# Mutating a nanobody against glutamyl-tRNA synthetase

The target was glutamyl-tRNA synthetase from Lactobacillaceae, possibly a single domain of it.

Target sequence: MYQLHVKTKTKELVLTREEAPALENLLDALKVQRIDIQRNESDSEKLQKDWMNALVDFALRFWGSNGLTKKDVLAGVSAVDGYNEIMAAVVATLGYDDNDDDEGDDPKE

Starting nanobody, numbered sequentially along the chain: QVQLVESGGGSVQAGGSLRLSCAASGSTDSIDYYGWFRQAPGKEREGVAALNVKFRLPYYADSVKGRFTVSLDNAKNTVYLQMNSLKPEDTALYYCAARSGPPFGSLRPENYDYWGQGTQVTVSA

Folding the sequences together gives this model.
Amino acid sequence: MYQLHVKTKTKELVLTREEAPALENLLDALKVQRIDIQRNESDSEKLQKDWMNALVDFALRFWGSNGLTKKDVLAGVSAVDGYNEIMAAVVATLGYDDNDDDEGDDPKE
Amino acid sequence: QVQLVESGGGSVQAGGSLRLSCAASGSTDSIDYYGWFRQAPGKEREGVAALNVKFRLPYYADSVKGRFTVSLDNAKNTVYLQMNSLKPEDTALYYCAARSGPPFGSLRPENYDYWGQGTQVTVSA
Repeated sequence: MYQLHVKTKTKELVLTREEAPALENLLDALKVQRIDIQRNESDSEKLQKDWMNALVDFALRFWGSNGLTKKDVLAGVSAVDGYNEIMAAVVATLGYDDNDDDEGDDPKE
Repeated sequence: QVQLVESGGGSVQAGGSLRLSCAASGSTDSIDYYGWFRQAPGKEREGVAALNVKFRLPYYADSVKGRFTVSLDNAKNTVYLQMNSLKPEDTALYYCAARSGPPFGSLRPENYDYWGQGTQVTVSA
């Protein structure tokens, strides 16, 4: 189960997803990964914005919009905890093992 | 406060391998990234590899992709840099570094808060 906390002007929403990532989620996750790699040696404002927009685009499709805009997600998702919630879903969608209890490599091929 | 101690440096012939270790101590649960950096005489310090701790996502400079591997043993709070197919241009003082906070520019040394004293790697032709 995947959760995302979004704070609006009036309340805090907890978006949930029970289902495993789908192929459309993989397309969005690959874009996040590509931009993350591009920015590893750069603090370019454009790359940081592109990366955050890619994260938000992933989140809106992964959890569904629930009436939220990209602006709502950017304003309402916390910079640390919320970022970690989105990245956990991105990492799972890409097929990476994301914790210490994995006993070995998980090469997809 | 985080302390970083590198080890495993030394001399090796081209084509050889070395494994660097970086033992982290102190407030390590706040660390979001570990990085390996290097500095050759007369050159600026450059990023070699980095690792996002939570997700174990590695990042590599183009010059080392396919040859170097960064990894983390969470139980030991120890970061490794496996260096294979070493070349004379890999000769440098290698530093371990750590940072907290958002992951902007994971291979940029100015984004890192804590630094080890470095370990020398020398690769002879």

All structures and binding effects described here were predicted by computation, and none was measured in the laboratory.

## Variant 1: F104Q/R108N

These CDR3 mutations were predicted to be strongly deleterious relative to the starting design, which remained the baseline. The binder's Phe104 had rested against target Gln48 and Met52, while Arg108 lay along target Glu41, Ser42 and Asp43, hydrogen bonding to the Glu41 backbone and forming a salt bridge with Asp43. Smaller polar side chains may have covered these surfaces poorly, but the variant could not be placed reliably on the target.

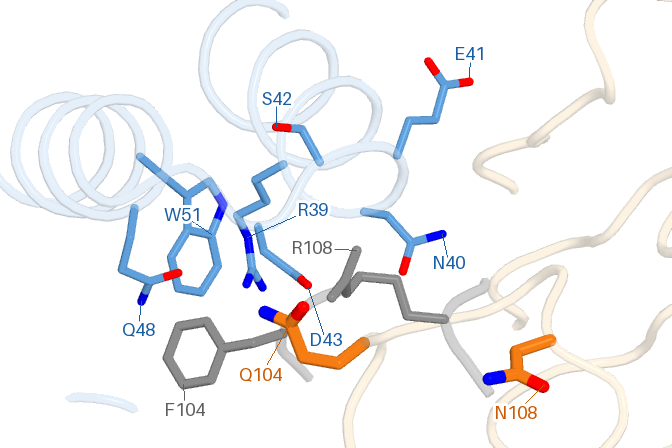
F104Q/R108N near target Arg39 to Asp43, Gln48 and Trp51, with old side chains in gray, new ones in orange and target residues in blue. Each close-up shows one of several predicted models, with close polar atoms joined by dashes; the discussion ignores those that don't recur across predictions.

## Variant 2: P103Y/N111H

Predicted affinity decreased with P103Y/N111H. In the baseline, CDR3 Pro103 sat against target Trp51 and Tyr83, its backbone hydrogen bonded to Arg39, and binder Asn111 hydrogen bonded to target Asp43. Proline both restrains a loop and stacks well on aromatic rings, so its loss was a plausible cause. The variant's binding mode was uncertain, however, and His111 could also have contributed.

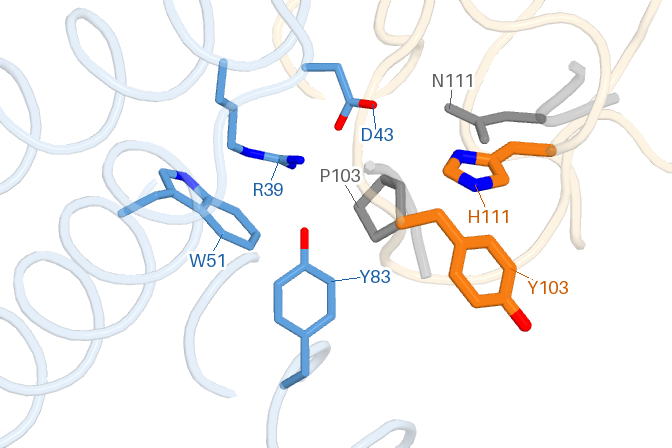
P103Y/N111H with target Arg39, Asp43, Trp51 and Tyr83.

## Variant 3: F55L

On its own, F55L in CDR2 was expected to reduce affinity. The binder's Phe55 had lain across Asn84, Met87, Ala88 and Val91, a largely nonpolar face of a target helix. No dependable complex emerged for leucine, which presumably kept the hydrophobic character but lacked the breadth of the ring.

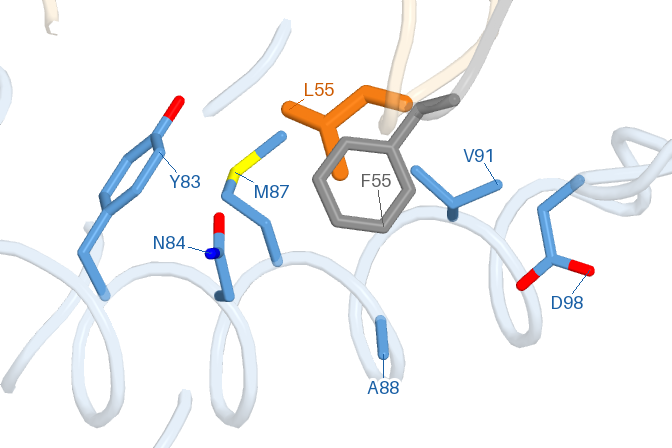
F55L laid onto the earlier design's pose, beside target Tyr83, Asn84, Met87, Ala88 and Val91.

## Variant 4: R108L/E110K

This CDR3 pair was predicted to be beneficial and became the baseline. Binder Leu108 gave up the arginine's hydrogen bond and salt bridge but still lay against target Glu41, Ser42 and Asp43. Binder Glu110 had made no lasting contact, whereas Lys110 reached target Asp43, touching it and forming a salt bridge.

In effect, the positive partner for Asp43 moved along the loop, and a negative charge disappeared near an acidic patch. Neither mutation was tested alone, but position 108 evidently did not need to be charged in this setting.

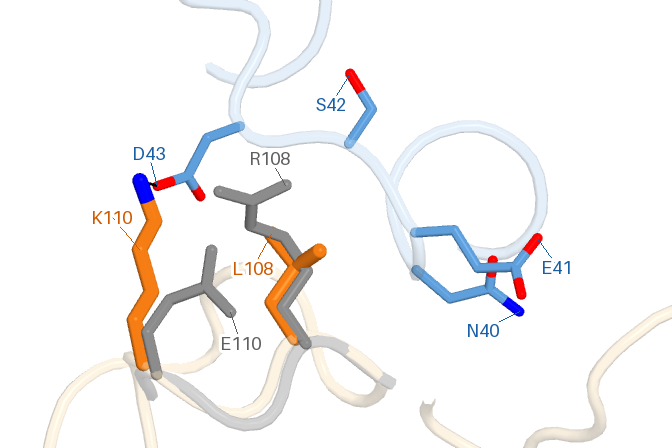
R108L/E110K beside target Asn40, Glu41, Ser42 and Asp43.

## Variant 5: L57M/P103A

Predicted binding was reduced by L57M/P103A. CDR2 Leu57 had leaned on target Tyr96, and binder Pro103 still met target Trp51, Tyr83 and Arg39. Methionine is more flexible than leucine, and alanine lacks proline's ring, so both contacts may have loosened. With no trustworthy model of the complex, this remained an inference.

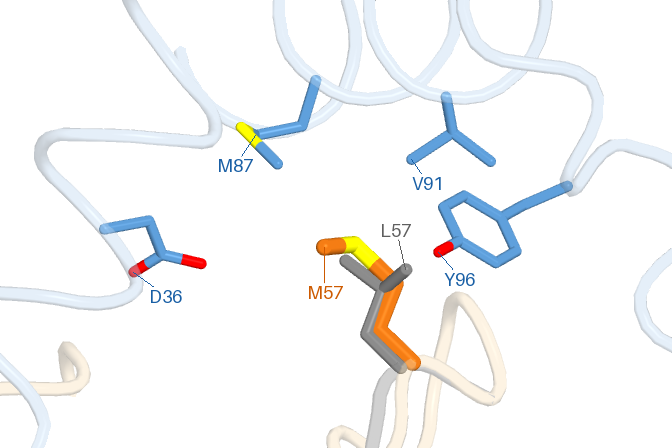
L57M with target Asp36, Met87, Val91 and Tyr96.

## Variant 6: L107G/L108S

These neighboring CDR3 mutations were predicted to be severely damaging. The binder's Leu107 had shared a main-chain hydrogen bond with target Asn40 and nestled against Asn40 and Glu41, while Leu108 covered target Glu41 to Asp43. The variant found no well-defined position. Glycine can still make backbone hydrogen bonds, so lost side-chain surface and a floppier loop were the likelier problems.

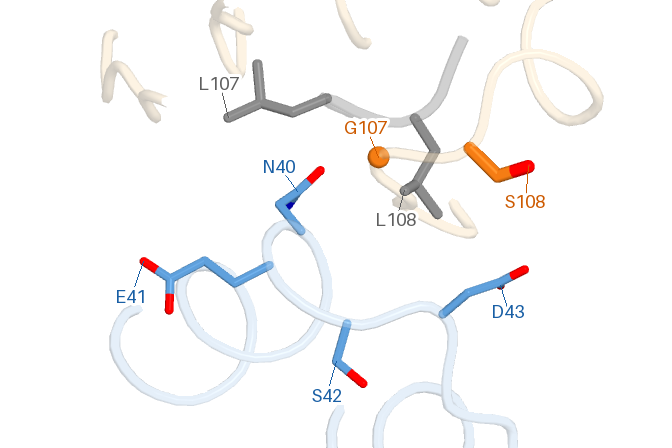
L107G/L108S alongside target Asn40 to Asp43.

## Variant 7: G105A/L107Y

G105A/L107Y was expected to reduce affinity. Binder Gly105 had only grazed target Arg39, Asn40 and Gln48, whereas Leu107 was held against target Asn40 and Glu41. Both mutations added bulk to this part of CDR3, and either might have crowded it. The modelled complex was too uncertain to tell them apart.

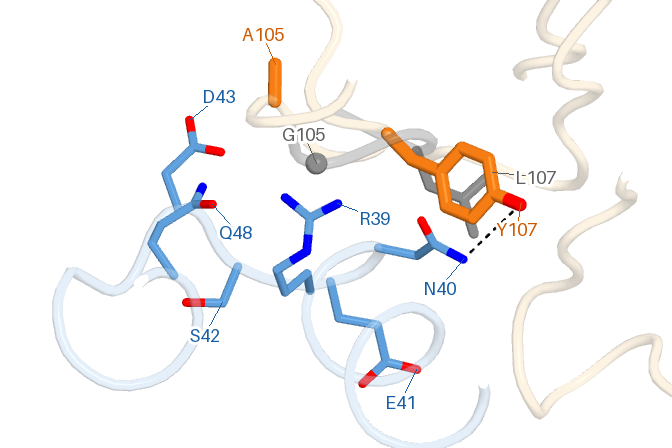
G105A/L107Y with target Arg39 to Asp43 and Gln48.

## Variant 8: F104L/S106G

Predicted affinity increased with F104L/S106G, and both mutations were carried forward. By this stage binder Phe104 merely brushed target Arg39, and leucine did the same. Binder Ser106 had hydrogen bonded to the main chain of target Asn40, and Gly106 also bonded to that residue through its own backbone.

The nanobody shifted on the target, bringing its framework Asp62 near target Glu41, a normally unfavorable pairing of like charges. Glycine's freedom may have let the loop settle better, but the contacts did not clearly explain the gain.

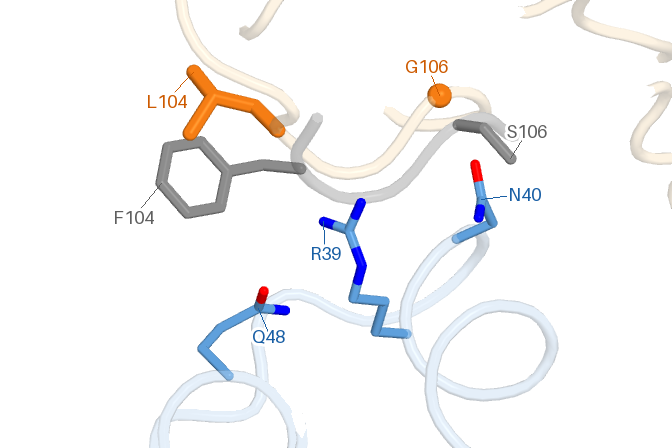
F104L/S106G near target Arg39, Asn40 and Gln48.

## Variant 9: L57A/P103F

This combination was predicted to be highly deleterious, and no convincing complex was obtained. Binder Leu57 had been in only light contact with target Met87 and Val91, while Pro103 retained its place against target Trp51 and Tyr83 and its backbone bond to Arg39. Tyrosine, alanine and now phenylalanine at 103 had all accompanied predicted losses. That suggested a need for proline's shape, although each had come with a second mutation.

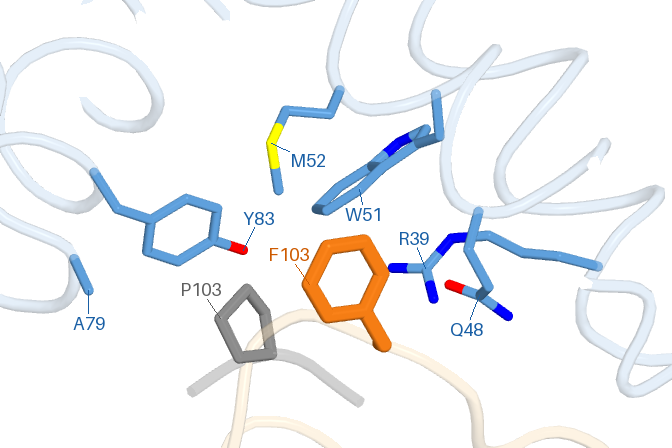
P103F among target Arg39, Gln48, Trp51, Met52, Ala79 and Tyr83.

## Variant 10: G105A

Alone, G105A was expected to enhance affinity greatly, and it entered the baseline. Where the binder's glycine had skimmed target Arg39 and Asn40, alanine settled against Asn40. Binder Lys110 lost its close packing on target Asp43 but kept the salt bridge.

The added methyl probably filled a small gap and steadied the loop next to Gly106. This result also cast suspicion on L107Y in variant 7, although the neighbors at 104 and 106 had changed since then.

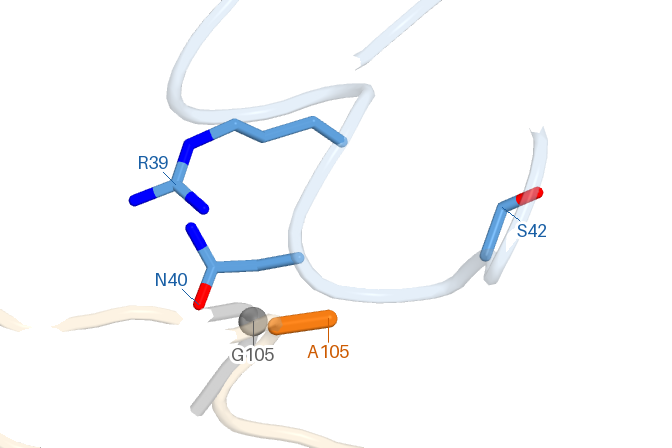
G105A beside target Arg39, Asn40 and Ser42.

## Variant 11: R56D/L57V

Predicted affinity fell sharply with these CDR2 mutations. Neither arginine nor aspartate at binder position 56 held a stable contact. The shorter Val57 lost the leucine's contact with target Tyr96 and only just reached Val91, and binder Pro102 in CDR3 came away from target Val80.

Lost hydrophobic packing was one likely cause. Charge may have been another: the target's C-terminal tail is very acidic, and binder Arg56 had paired with its Asp100 in the starting design.

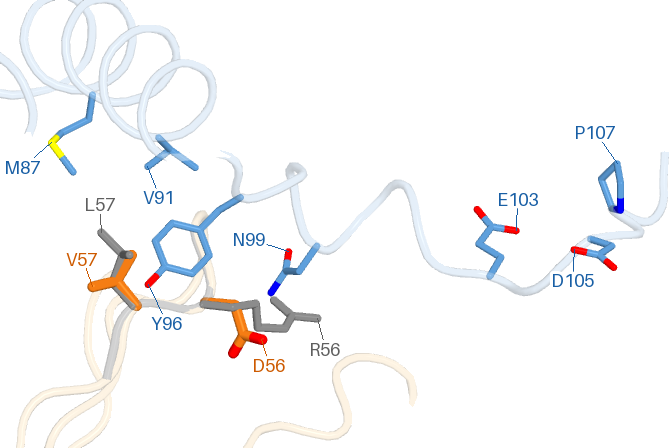
R56D/L57V with target Met87, Val91, Tyr96 and the tail residues Asn99, Glu103, Asp105 and Pro107.

## Variant 12: Y33H/L57Y

Y33H/L57Y was predicted to be very damaging. CDR1 Tyr33 had made only glancing contact with target Tyr83, and binder Leu57 had rested on target Tyr96. A tyrosine at 57 may have been too large, or His33 may have supported the neighboring loops less well. The variant's placement was too doubtful to decide.

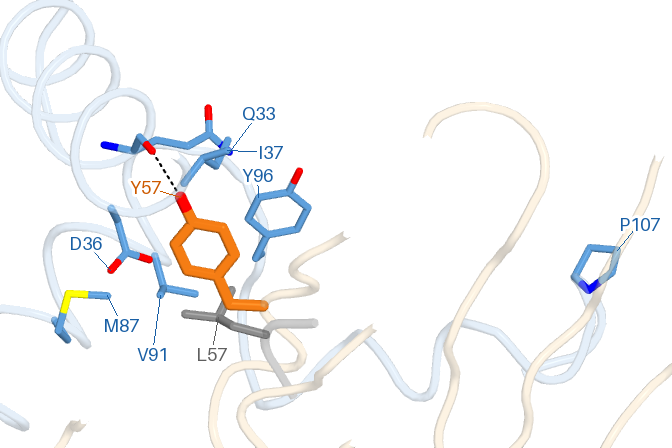
L57Y among target Gln33, Asp36, Ile37, Met87, Val91 and Tyr96.

## Variant 13: L104Q

With L104Q, predicted binding was reduced. Binder Leu104 had scarcely touched target Arg39 and Asn40. Gln104 gained a backbone hydrogen bond to Arg39, but binder Pro103 lost its own bond to that residue. The new bond therefore came as an exchange, perhaps reflecting a less favorable loop conformation. Glutamine here had also been part of the predicted loss in variant 1.

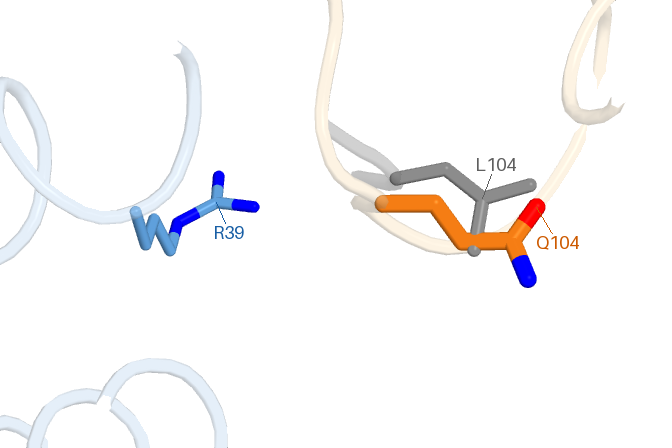
L104Q next to target Arg39.

## Variant 14: L107T/L108S

A large decrease in predicted affinity followed L107T/L108S, and the binding mode became unclear. The binder's two leucines had together covered target Asn40 to Asp43, with Leu107 also bonded to the Asn40 main chain. As in variant 6, small replacements probably left too little packing surface. Although this stretch of the target is polar, hydroxyl groups apparently offered no adequate compensation.

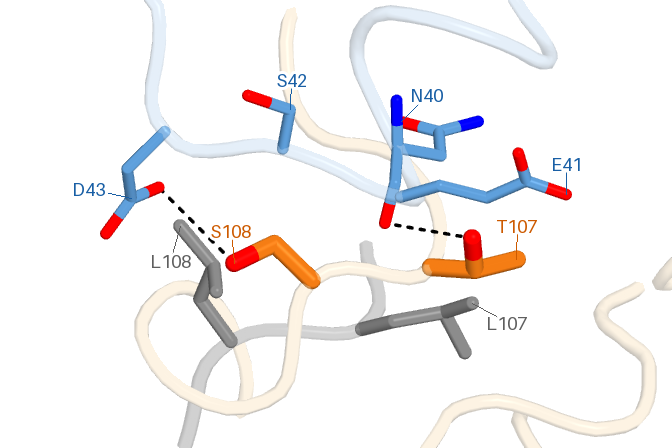
L107T/L108S against target Asn40 to Asp43.

## Variant 15: L104Q/L107S

L104Q/L107S was expected to reduce affinity substantially. It replaced the binder's lightly engaged Leu104, near target Arg39, and its Leu107, which lay against target Asn40 and Glu41. No reliable arrangement was found for the complex. Because L104Q alone had been less damaging on the same baseline, the further loss pointed to Ser107, probably through the missing leucine packing.

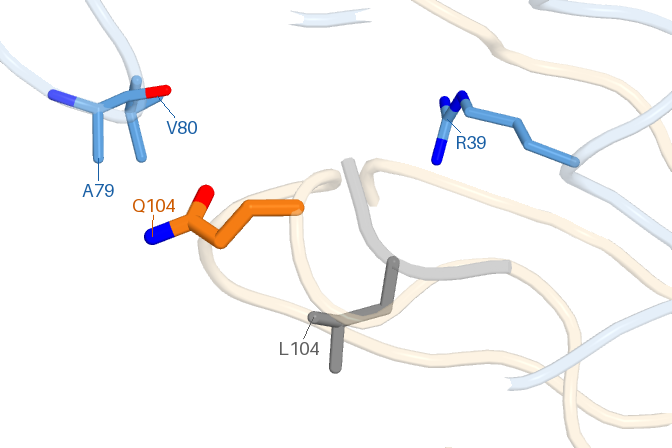
L104Q, with the variant laid onto the earlier design's pose, near target Arg39, Ala79 and Val80.

## Variant 16: F55L

On this baseline, F55L was predicted to be strongly deleterious. Binder Leu55 kept contact with target Met87 and picked up Asp36, but lost Asn84, Ala88 and Val91. The nanobody shifted, separating its Leu57 from target Tyr96 and its Pro102 from target Val80. Together with variant 3, this suggested that the phenylalanine ring helped position the whole binder.

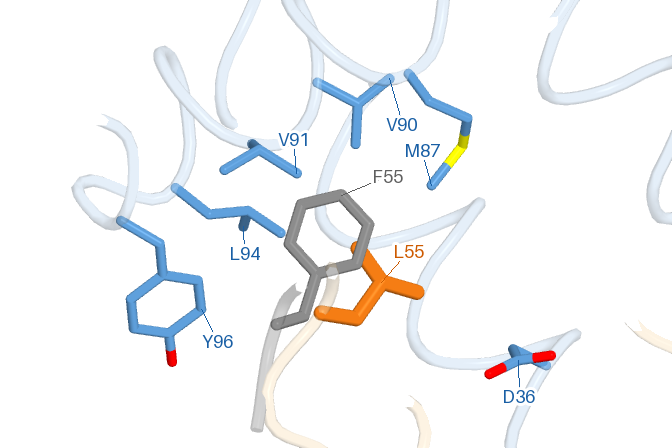
F55L, with the old binder laid onto the new pose, near target Asp36, Met87, Val90, Val91, Leu94 and Tyr96.

## The final design

Variant 10 was the best design overall, carrying F104L/G105A/S106G/R108L/E110K, all in CDR3. Its interface was modelled with confidence, and its predicted binding was much improved over the start.

Final sequence: QVQLVESGGGSVQAGGSLRLSCAASGSTDSIDYYGWFRQAPGKEREGVAALNVKFRLPYYADSVKGRFTVSLDNAKNTVYLQMNSLKPEDTALYYCAARSGPPLAGLLPKNYDYWGQGTQVTVSA

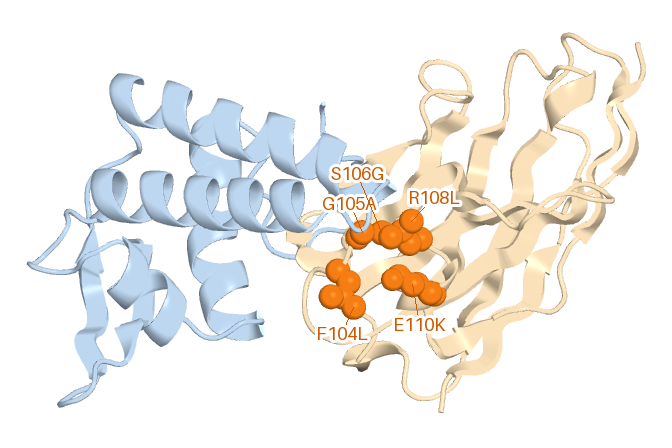
The final complex, with the target in pale blue, the binder in pale orange and the side chains that differ from the start as orange spheres.

## What this target wants from a binder

The predictions favored hydrophobic side chains of particular shapes. Binder Phe55 covered the target helix from Asn84 to Val91, and even leucine was a poor substitute. Binder Leu57 met target Tyr96, Pro102 met Val80, and Pro103 met Trp51 and Tyr83. Leucine at 57 and proline at 103 appeared worth keeping, though their replacements were only tested in pairs. Binder Lys54 against target Asn84, and Tyr59 hydrogen bonded to Asp36, persisted but were never varied.

Around target Asn40 to Asp43, the predictions favored a close-fitting CDR3: alanine at 105, backbone hydrogen bonds to Asn40 from Gly106 and Leu107, leucine side chains at 107 and 108, and a positive partner for Asp43, supplied by Lys110. Of the retained mutations, only G105A was shown to be advantageous by itself in the models.

The predictions disfavored glutamine at binder position 104 and small or polar replacements for the two CDR3 leucines. With less certainty, they also argued against tyrosine at 107 and an acidic residue at 56, near the target's acidic tail.